Designing a nanobody against SdhE

A lone glutamate, charged among the leucines and valine beside it, marks the helical surface at issue on the FAD assembly factor SdhE. The binder is a 126-residue nanobody. Nothing here was measured at the bench: every structure and every outcome is a computed prediction.

Target sequence: MADETELKRLYWHSRRGMLELDVLLVPFVQEVYPGLDAEDQARFRKLLECEDQDMFGWFMQRGEPEDADLRRMVRMILDRVQPD

Starting binder: QVQLVESGGGLVQAGGSLRLSCAASGNLYNINIYGWYRQTPGSQRELVATILWRAGKSAGNTNYVDSVKGRFTISGDNAKNTVYLQMSSLKPEDTAVYYCNLLDFDGRRLTVYMYWGQGTQVTVSS

The two are predicted to dock like this:
Amino acid sequence: MADETELKRLYWHSRRGMLELDVLLVPFVQEVYPGLDAEDQARFRKLLECEDQDMFGWFMQRGEPEDADLRRMVRMILDRVQPD
Amino acid sequence: QVQLVESGGGLVQAGGSLRLSCAASGNLYNINIYGWYRQTPGSQRELVATILWRAGKSAGNTNYVDSVKGRFTISGDNAKNTVYLQMSSLKPEDTAVYYCNLLDFDGRRLTVYMYWGQGTQVTVSS
């Protein structure tokens, strides 16, 4: 489980200044990340190191990442918000 | 519960124009990202354009995929919760079902909701 200081750092990192990304990343850090296992937490941190333009393309569904870790995280973020 | 209703599709000759509309019904939160997507049979749905608004602002921030830049314009009327896709210089490759998508973000709770419309057919004859 992430500690409070790490969660504050991740929250700040998830605020990219591009609201198209922020609306997906920030809720995920708040509601999902603390409950992820260590492997998925590491995968999410890896995703946050990517460029904004790449994430925009993935989150707006122009394509998927080649990297399996990144692809897992992008799918998890999008699946969470899909209508039932 | 938000519902999205697309309209404005139809049959048009190559080089022609169409204007699609997407009206959102229901209560929206304070940051709204609308997207137009399109899909042909046997293919994945593809992004066309997005527009982002904050509540109370008249100007929206837009993004386009390269294949439609200069031909399509996304715009809207934030007061009416309606977005438009003005399509010009249409090509047979633009033939698809066009879908409206909304990401509705509650900045107080930091919660986001996604909605899709049912789609409107655009057919461009050669």

Residues are numbered sequentially along each chain, not by an antibody scheme. Substitutions are always in the binder, and each mutant is built on and compared with the best design so far, initially the starting binder.

Q: Arg109, in CDR3, hydrogen-bonds through its backbone to the target's Gln30. How would Arg109→His change the predicted interaction?

A: It likely wouldn't change it, and Arg109 stays. Histidine makes the same bond, which probably explains the tie, since a backbone bond needs no particular side chain.

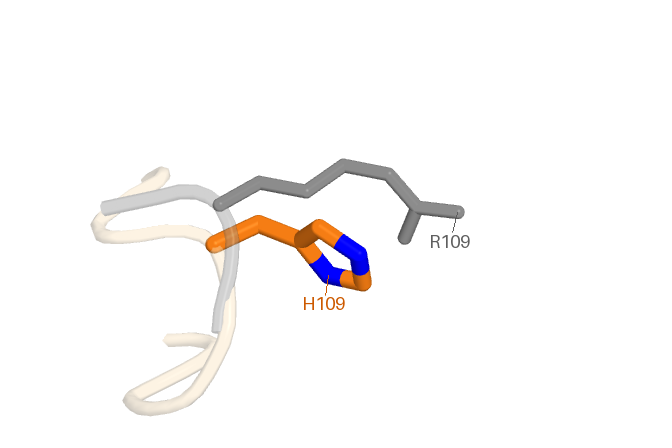
Arg109→His, with the old side chain gray and the new one orange; target residues, blue in these close-ups, are too distant to appear here. Each close-up shows one of several predicted models, with close polar atoms joined by dashes; the discussion ignores those that don't recur across predictions.

Q: Ile33 in CDR1 touches the target's Glu20 and Val23, Leu52 in CDR2 its Leu19 and Glu20, and Leu110 in CDR3 its Tyr11, Val26 and Gln30. Is Ile33→Lys/Leu52→Arg/Leu110→Ile predicted to bind better, worse or the same?

A: Far worse, and it is dropped. The model cannot place the binder reliably. Two long cations may suit the greasy surroundings of Glu20 poorly despite its opposite charge, but no single substitution can be blamed.

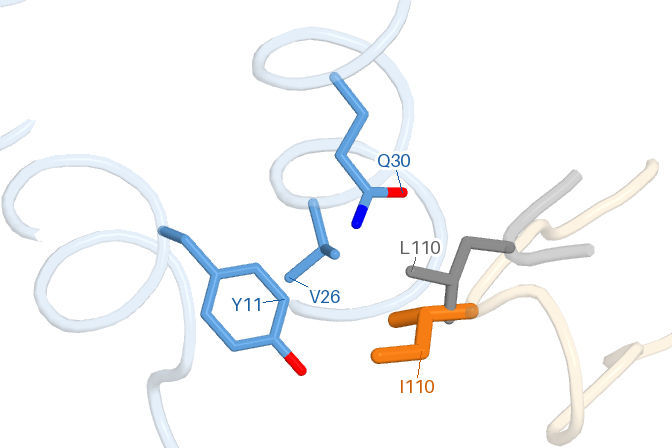
Leu110→Ile, with the target's Tyr11, Val26 and Gln30.

Q: Leu110 lies against the target's Tyr11, Val26 and Gln30. What is the computed verdict on Leu110→Tyr?

A: Detrimental, so leucine stays. Tyrosine keeps Val26 and Gln30 but misses Tyr11. The binder's Leu47 also leaves the target's Arg62, and its Val112 leaves Pro27. The ring may fit this spot less well than leucine does.

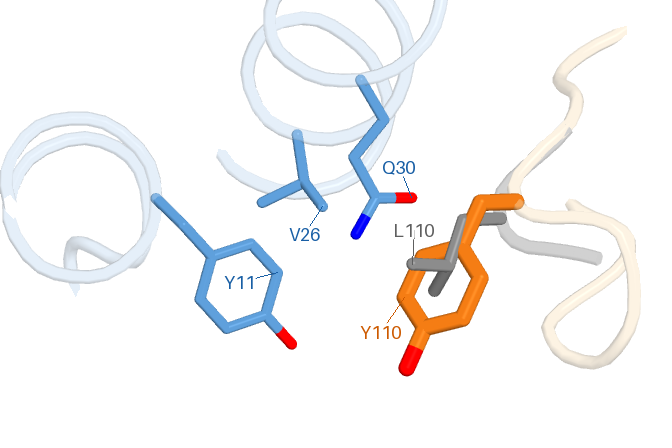
Leu110→Tyr, with the target's Tyr11, Val26 and Gln30.

Q: Phe105, in CDR3, rests on the target's Val23 and Pro27. For predicted binding, keep or toss Phe105→Tyr?

A: Keep; modelled binding improves greatly, making this the best design so far. The ring has the same partners as before. Elsewhere, the binder's Leu47 gains the target's Met60 and Gln61, Leu103 gains Met60, and Leu47 and Val65 release Arg62. The binder may be seated better, though the contacts do not show how a hydroxyl achieves that.

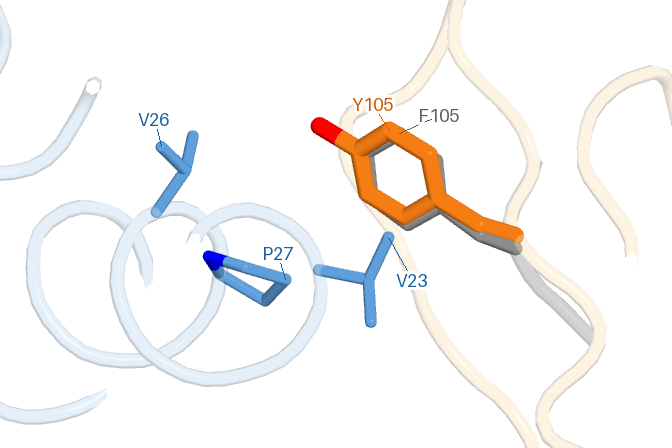
Phe105→Tyr, with the target's Val23, Val26 and Pro27.

Q: Leu103, in CDR3, now touches the target's Met60. Would you expect Leu103→Met to loosen the binder's hold?

A: Yes, the predicted hold loosens sharply, and leucine stays. Methionine reaches Val23 and Leu24 as well as Met60, and the binder's Leu47 and Val65 return to Arg62. However, Leu47 loses the target's Gln61, Leu110 loses Tyr11 and Val112 loses Pro27. The longer, more flexible chain may be a poorer fit despite its reach.

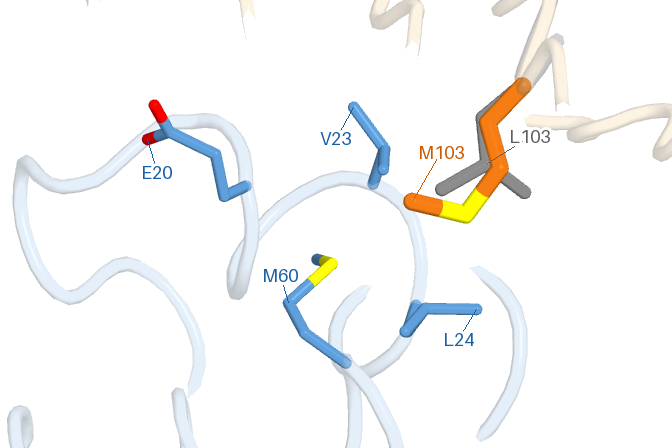
Leu103→Met, with the target's Glu20, Val23, Leu24 and Met60.

Q: Tyr105 covers the target's Val23 and Pro27. Is predicted complex formation favoured or disfavoured by Tyr105→Val?

A: Strongly disfavoured, so tyrosine stays. No dependable binding arrangement emerges. Valine is hydrophobic, but it probably cannot replace the broad, flat face that an aromatic ring offers a proline.

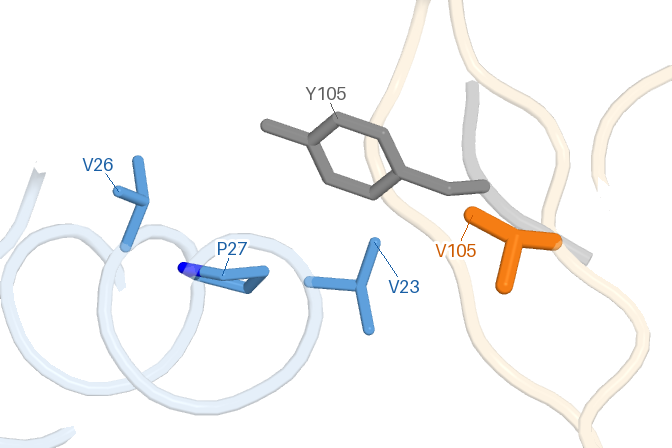
Tyr105→Val, with the target's Val23, Val26 and Pro27.

Q: Ile33 sits against the target's Glu20 and Val23. How would Ile33→Phe change the modelled interaction?

A: It would weaken it greatly, and isoleucine stays. The binder's position becomes uncertain. Phenylalanine is just as nonpolar, so size or shape is the likely problem.

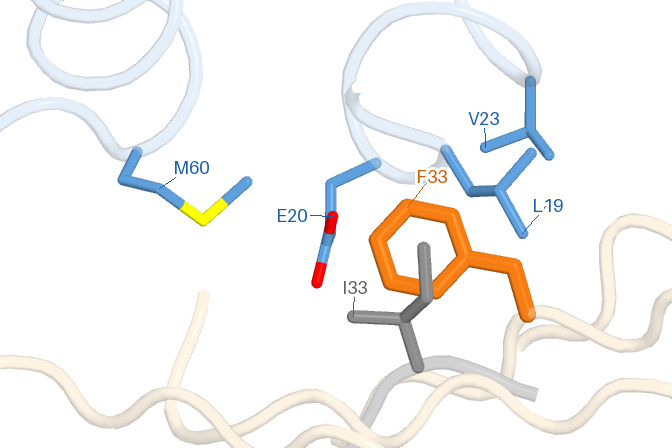
Ile33→Phe, with the target's Leu19, Glu20, Val23 and Met60.

Q: With Tyr105 on the target's Val23 and Pro27, is Tyr105→Arg expected to bind better, worse or the same?

A: Much worse, and it is set aside. The model finds no convincing complex. Arginine is large enough, but a flexible, charged chain seems a poor match for these nonpolar partners.

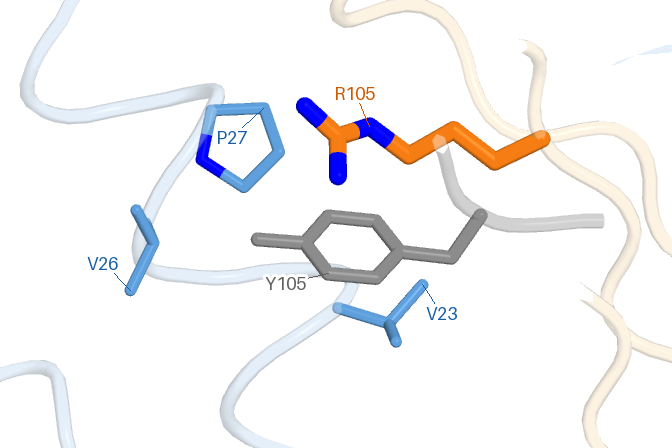
Tyr105→Arg, with the target's Val23, Val26 and Pro27.

Q: Ile33 meets both polar Glu20 and nonpolar Val23 on the target. What is the predicted verdict on Ile33→Gln?

A: Highly detrimental, so Ile33 remains. The binder has no well-defined placement. An amide could in principle bond to glutamate, but taken with phenylalanine, the result suggests a need for a compact hydrophobic side chain.

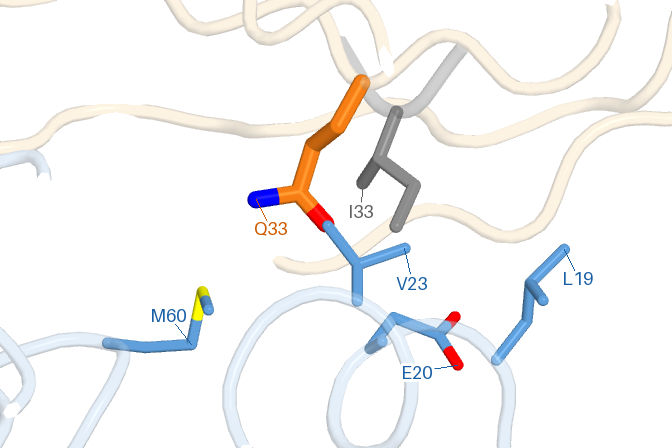
Ile33→Gln, with the target's Leu19, Glu20, Val23 and Met60.

Q: Tyr105 lies over the target's Val23 and Pro27. Going by modelled binding, keep or toss Tyr105→Ile?

A: Toss; predicted binding worsens greatly, and the docking cannot be trusted. Isoleucine adds a carbon to valine without rescuing it, suggesting that greasiness alone is insufficient.

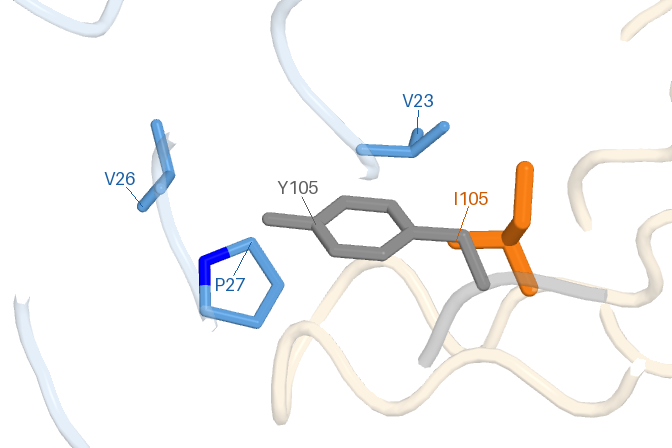
Tyr105→Ile, with the target's Val23, Val26 and Pro27.

Q: Arg109 holds the target's Gln30 by a backbone hydrogen bond. Would you expect Arg109→Phe to loosen the binder's grip?

A: Yes, the computed grip loosens greatly, and arginine stays. Phenylalanine makes no lasting target contact, so the bond is gone. The binder's Arg54 also loses the target's Leu19, and Leu110 loses Tyr11. Since polar histidine was tolerated, a purely hydrophobic ring may alter how the loop sits.

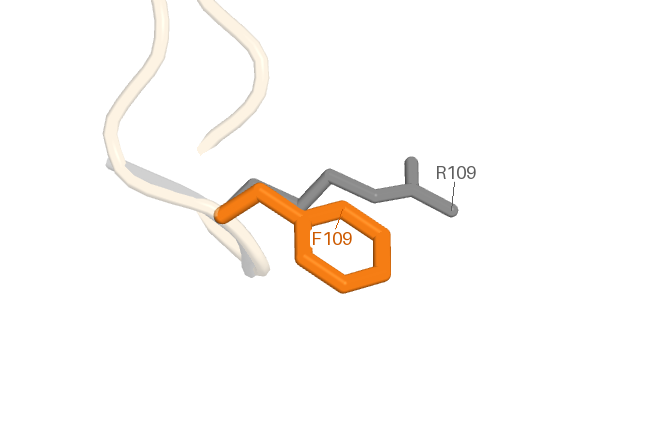
Arg109→Phe, with no target residue near enough to be drawn.

Q: Leu110 contacts the target's Tyr11, Val26 and Gln30. Does Leu110→Pro favour or disfavour the modelled complex?

A: It strongly disfavours it, and leucine stays. Proline touches Gln30 and Glu31 but neither Tyr11 nor Val26, and the binder's Val112 comes off the target's Val23. Proline's short reach and constrained backbone are plausible causes.

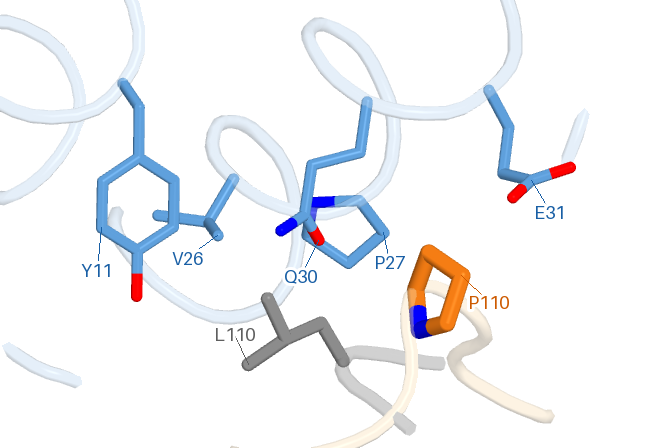
Leu110→Pro, with the target's Tyr11, Val26, Pro27, Gln30 and Glu31.

Q: Leu103 touches the target's Met60, while Lys57 in CDR2 and Arg108 in CDR3 have no persistent target partners. How would Lys57→Gly/Leu103→Met/Arg108→Gly change the predicted interaction?

A: It would weaken it, and none is kept. Methionine again reaches Val23, Leu24 and Met60, and neither glycine engages the target. The loss is milder than with methionine alone, so the glycines together may offset some harm, for reasons the contacts leave open.

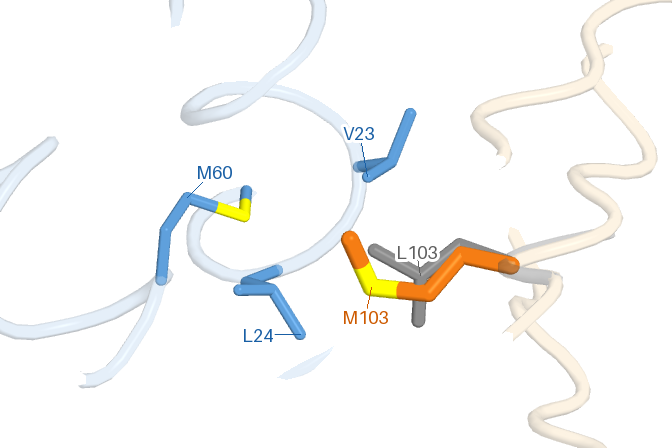
Leu103→Met within the triple mutant, with the target's Val23, Leu24 and Met60.

Q: Tyr105 spans the target's Val23 and Pro27. Is Tyr105→Leu predicted to be better, worse or the same for binding?

A: Far worse, so tyrosine remains. The binder docks differently, with leucine only grazing Val23. Leucine branches farther from the backbone than valine or isoleucine and still falls short, which points to the missing ring as their shared problem.

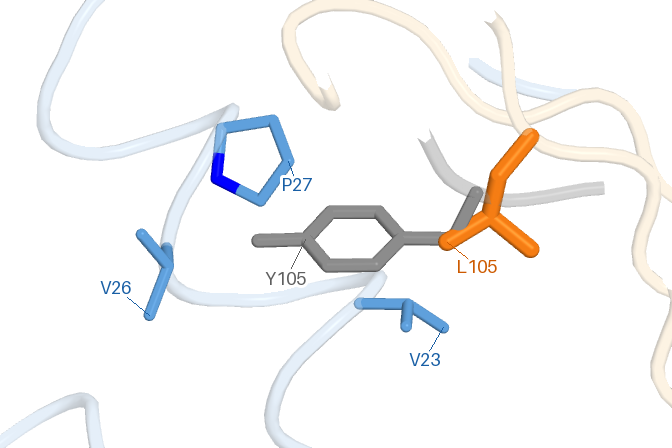
Tyr105→Leu, with the target's Val23, Val26 and Pro27.

Q: Ile33 touches the target's Glu20 and Val23, Leu52 its Leu19 and Glu20, and Tyr105 its Val23 and Pro27. What is the modelled verdict on Ile33→Pro/Leu52→Tyr/Tyr105→Asn?

A: Severely detrimental, and all are discarded. The model settles on no credible arrangement. Positions 33 and 105 have each proved sensitive alone, so this says little about tyrosine at 52.

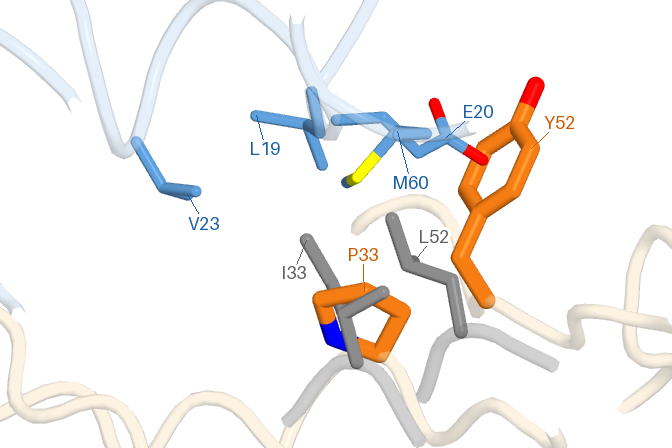
Ile33→Pro/Leu52→Tyr, with the mutant laid onto the earlier design's pose beside the target's Leu19, Glu20, Val23 and Met60.

Q: Leu52 lies against the target's Leu19 and Glu20, Leu103 meets its Met60, and Asp106 in CDR3 has no regular target partner. For expected binding, keep or toss Leu52→Asp/Leu103→Met/Asp106→Asn?

A: Toss; predicted binding worsens greatly. Asp52 retains Leu19 but brings its negative charge near Glu20. Met103 touches Leu24 and Met60, and Asn106 stays free.

The binder's Thr50 gains a hydrogen bond to the target's Glu20, Ile33 gains Leu19, and Leu110 trades Tyr11 for Pro27. Leu47 loses Met60 and Arg54 loses Leu19. Repulsion may contribute, but Leu103→Met was already very costly alone.

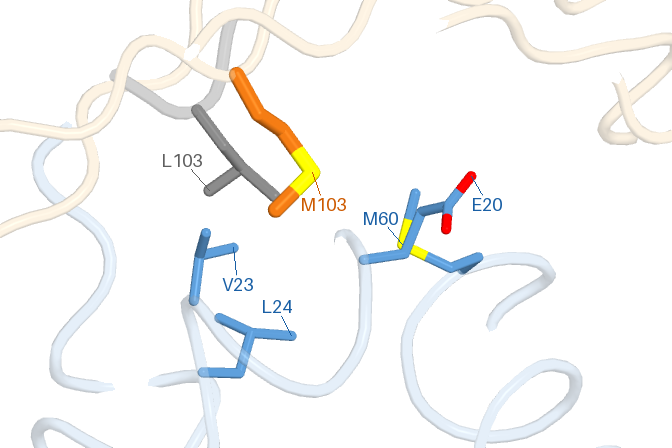
Leu103→Met alongside the substitutions at 52 and 106, with the target's Glu20, Val23, Leu24 and Met60.

Q: Arg109's backbone bonds to the target's Gln30. Would you expect Arg109→Gln to loosen the binder's hold?

A: No, the predicted hold is about the same, and arginine is retained. Glutamine preserves the backbone bond, as histidine did. This position appears to accept polar side chains without needing a positive charge.

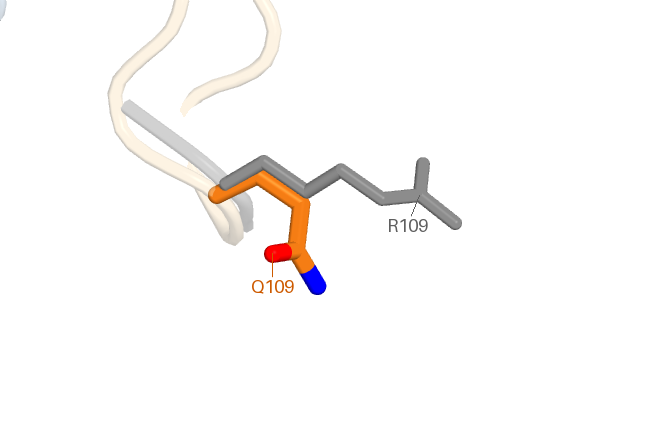
Arg109→Gln, with no target residue close enough to appear.

Q: Leu52 contacts the target's Leu19 and Glu20, while Asp106 and Gly107 in CDR3 make no consistent target contact. Is predicted complex formation favoured or disfavoured by Leu52→Asp/Asp106→Asn/Gly107→Glu?

A: Favoured, and all three are carried forward. The binder shifts, leaving Asp52 against Leu19 alone, while Asn106 and Glu107 do not engage the target. The binder's Ile33 gains the target's Leu19, Tyr37 gains Phe56, and Gln44 hydrogen-bonds to the backbone of Gln61. Ile31 loses Leu19, Leu47 loses Met60, and Tyr37 gives up its bond to the Met60 backbone.

The shift may spare Asp52 the repulsion from Glu20. The earlier mutant with Asp52 and Asn106 had Met103 and lacked Glu107, so no one substitution can take the credit.

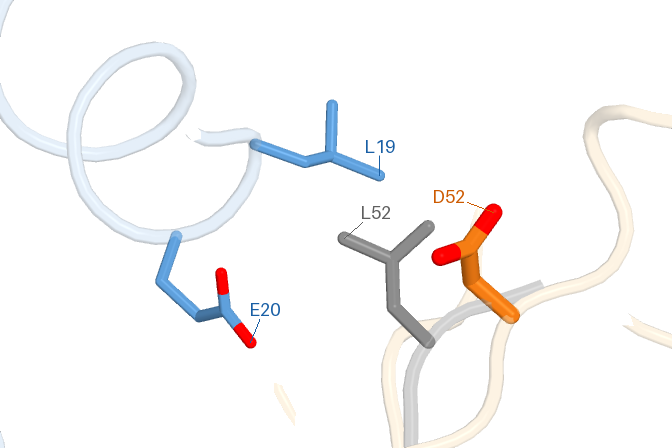
Leu52→Asp, with the target's Leu19 and Glu20.

That last mutant is the best design overall. It carries Leu52→Asp/Phe105→Tyr/Asp106→Asn/Gly107→Glu, has a confidently modelled interface, and is predicted to bind far better than the starting binder.

Final binder: QVQLVESGGGLVQAGGSLRLSCAASGNLYNINIYGWYRQTPGSQRELVATIDWRAGKSAGNTNYVDSVKGRFTISGDNAKNTVYLQMSSLKPEDTAVYYCNLLDYNERRLTVYMYWGQGTQVTVSS

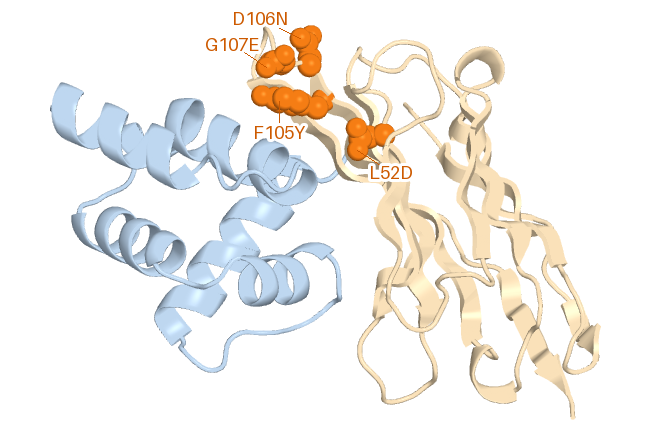
The final complex, with the target pale blue, the binder pale orange and the side chains that differ from the start as orange spheres.

So what does SdhE want from a binder? The predictions favour nonpolar, well-fitted coverage of the helix around Glu20. They favour an aromatic ring at binder position 105 over the target's Val23 and Pro27, tyrosine above phenylalanine, and compact isoleucine at 33 against Leu19, Glu20 and Val23. Leucine is preferred to methionine at 103, between that helix and Met60. It is also preferred at 110, where it ends up beside Pro27, Gln30 and Glu31. Position 109 takes arginine, histidine or glutamine about equally, and aspartate at 52 is supported only together with Asn106 and Glu107.

The rest of the final interface was never substituted, so its preferences are untested. The binder's framework residues Tyr37, Gln44, Arg45 and Leu47 meet the target's Phe56 to Arg62 stretch, with hydrogen bonds to the Gln61 backbone, although Arg45 sits near the like-charged Arg62. The binder's Val112 to Tyr115 cover the target's Val81 and Pro83, with Met114 also touching Leu24, Met60 and Leu78 and bonding backbone to backbone with Val81.

The predictions argue against aliphatic or charged side chains at 105, bulky or polar ones at 33, methionine at 103, phenylalanine at 109, and tyrosine or proline at 110.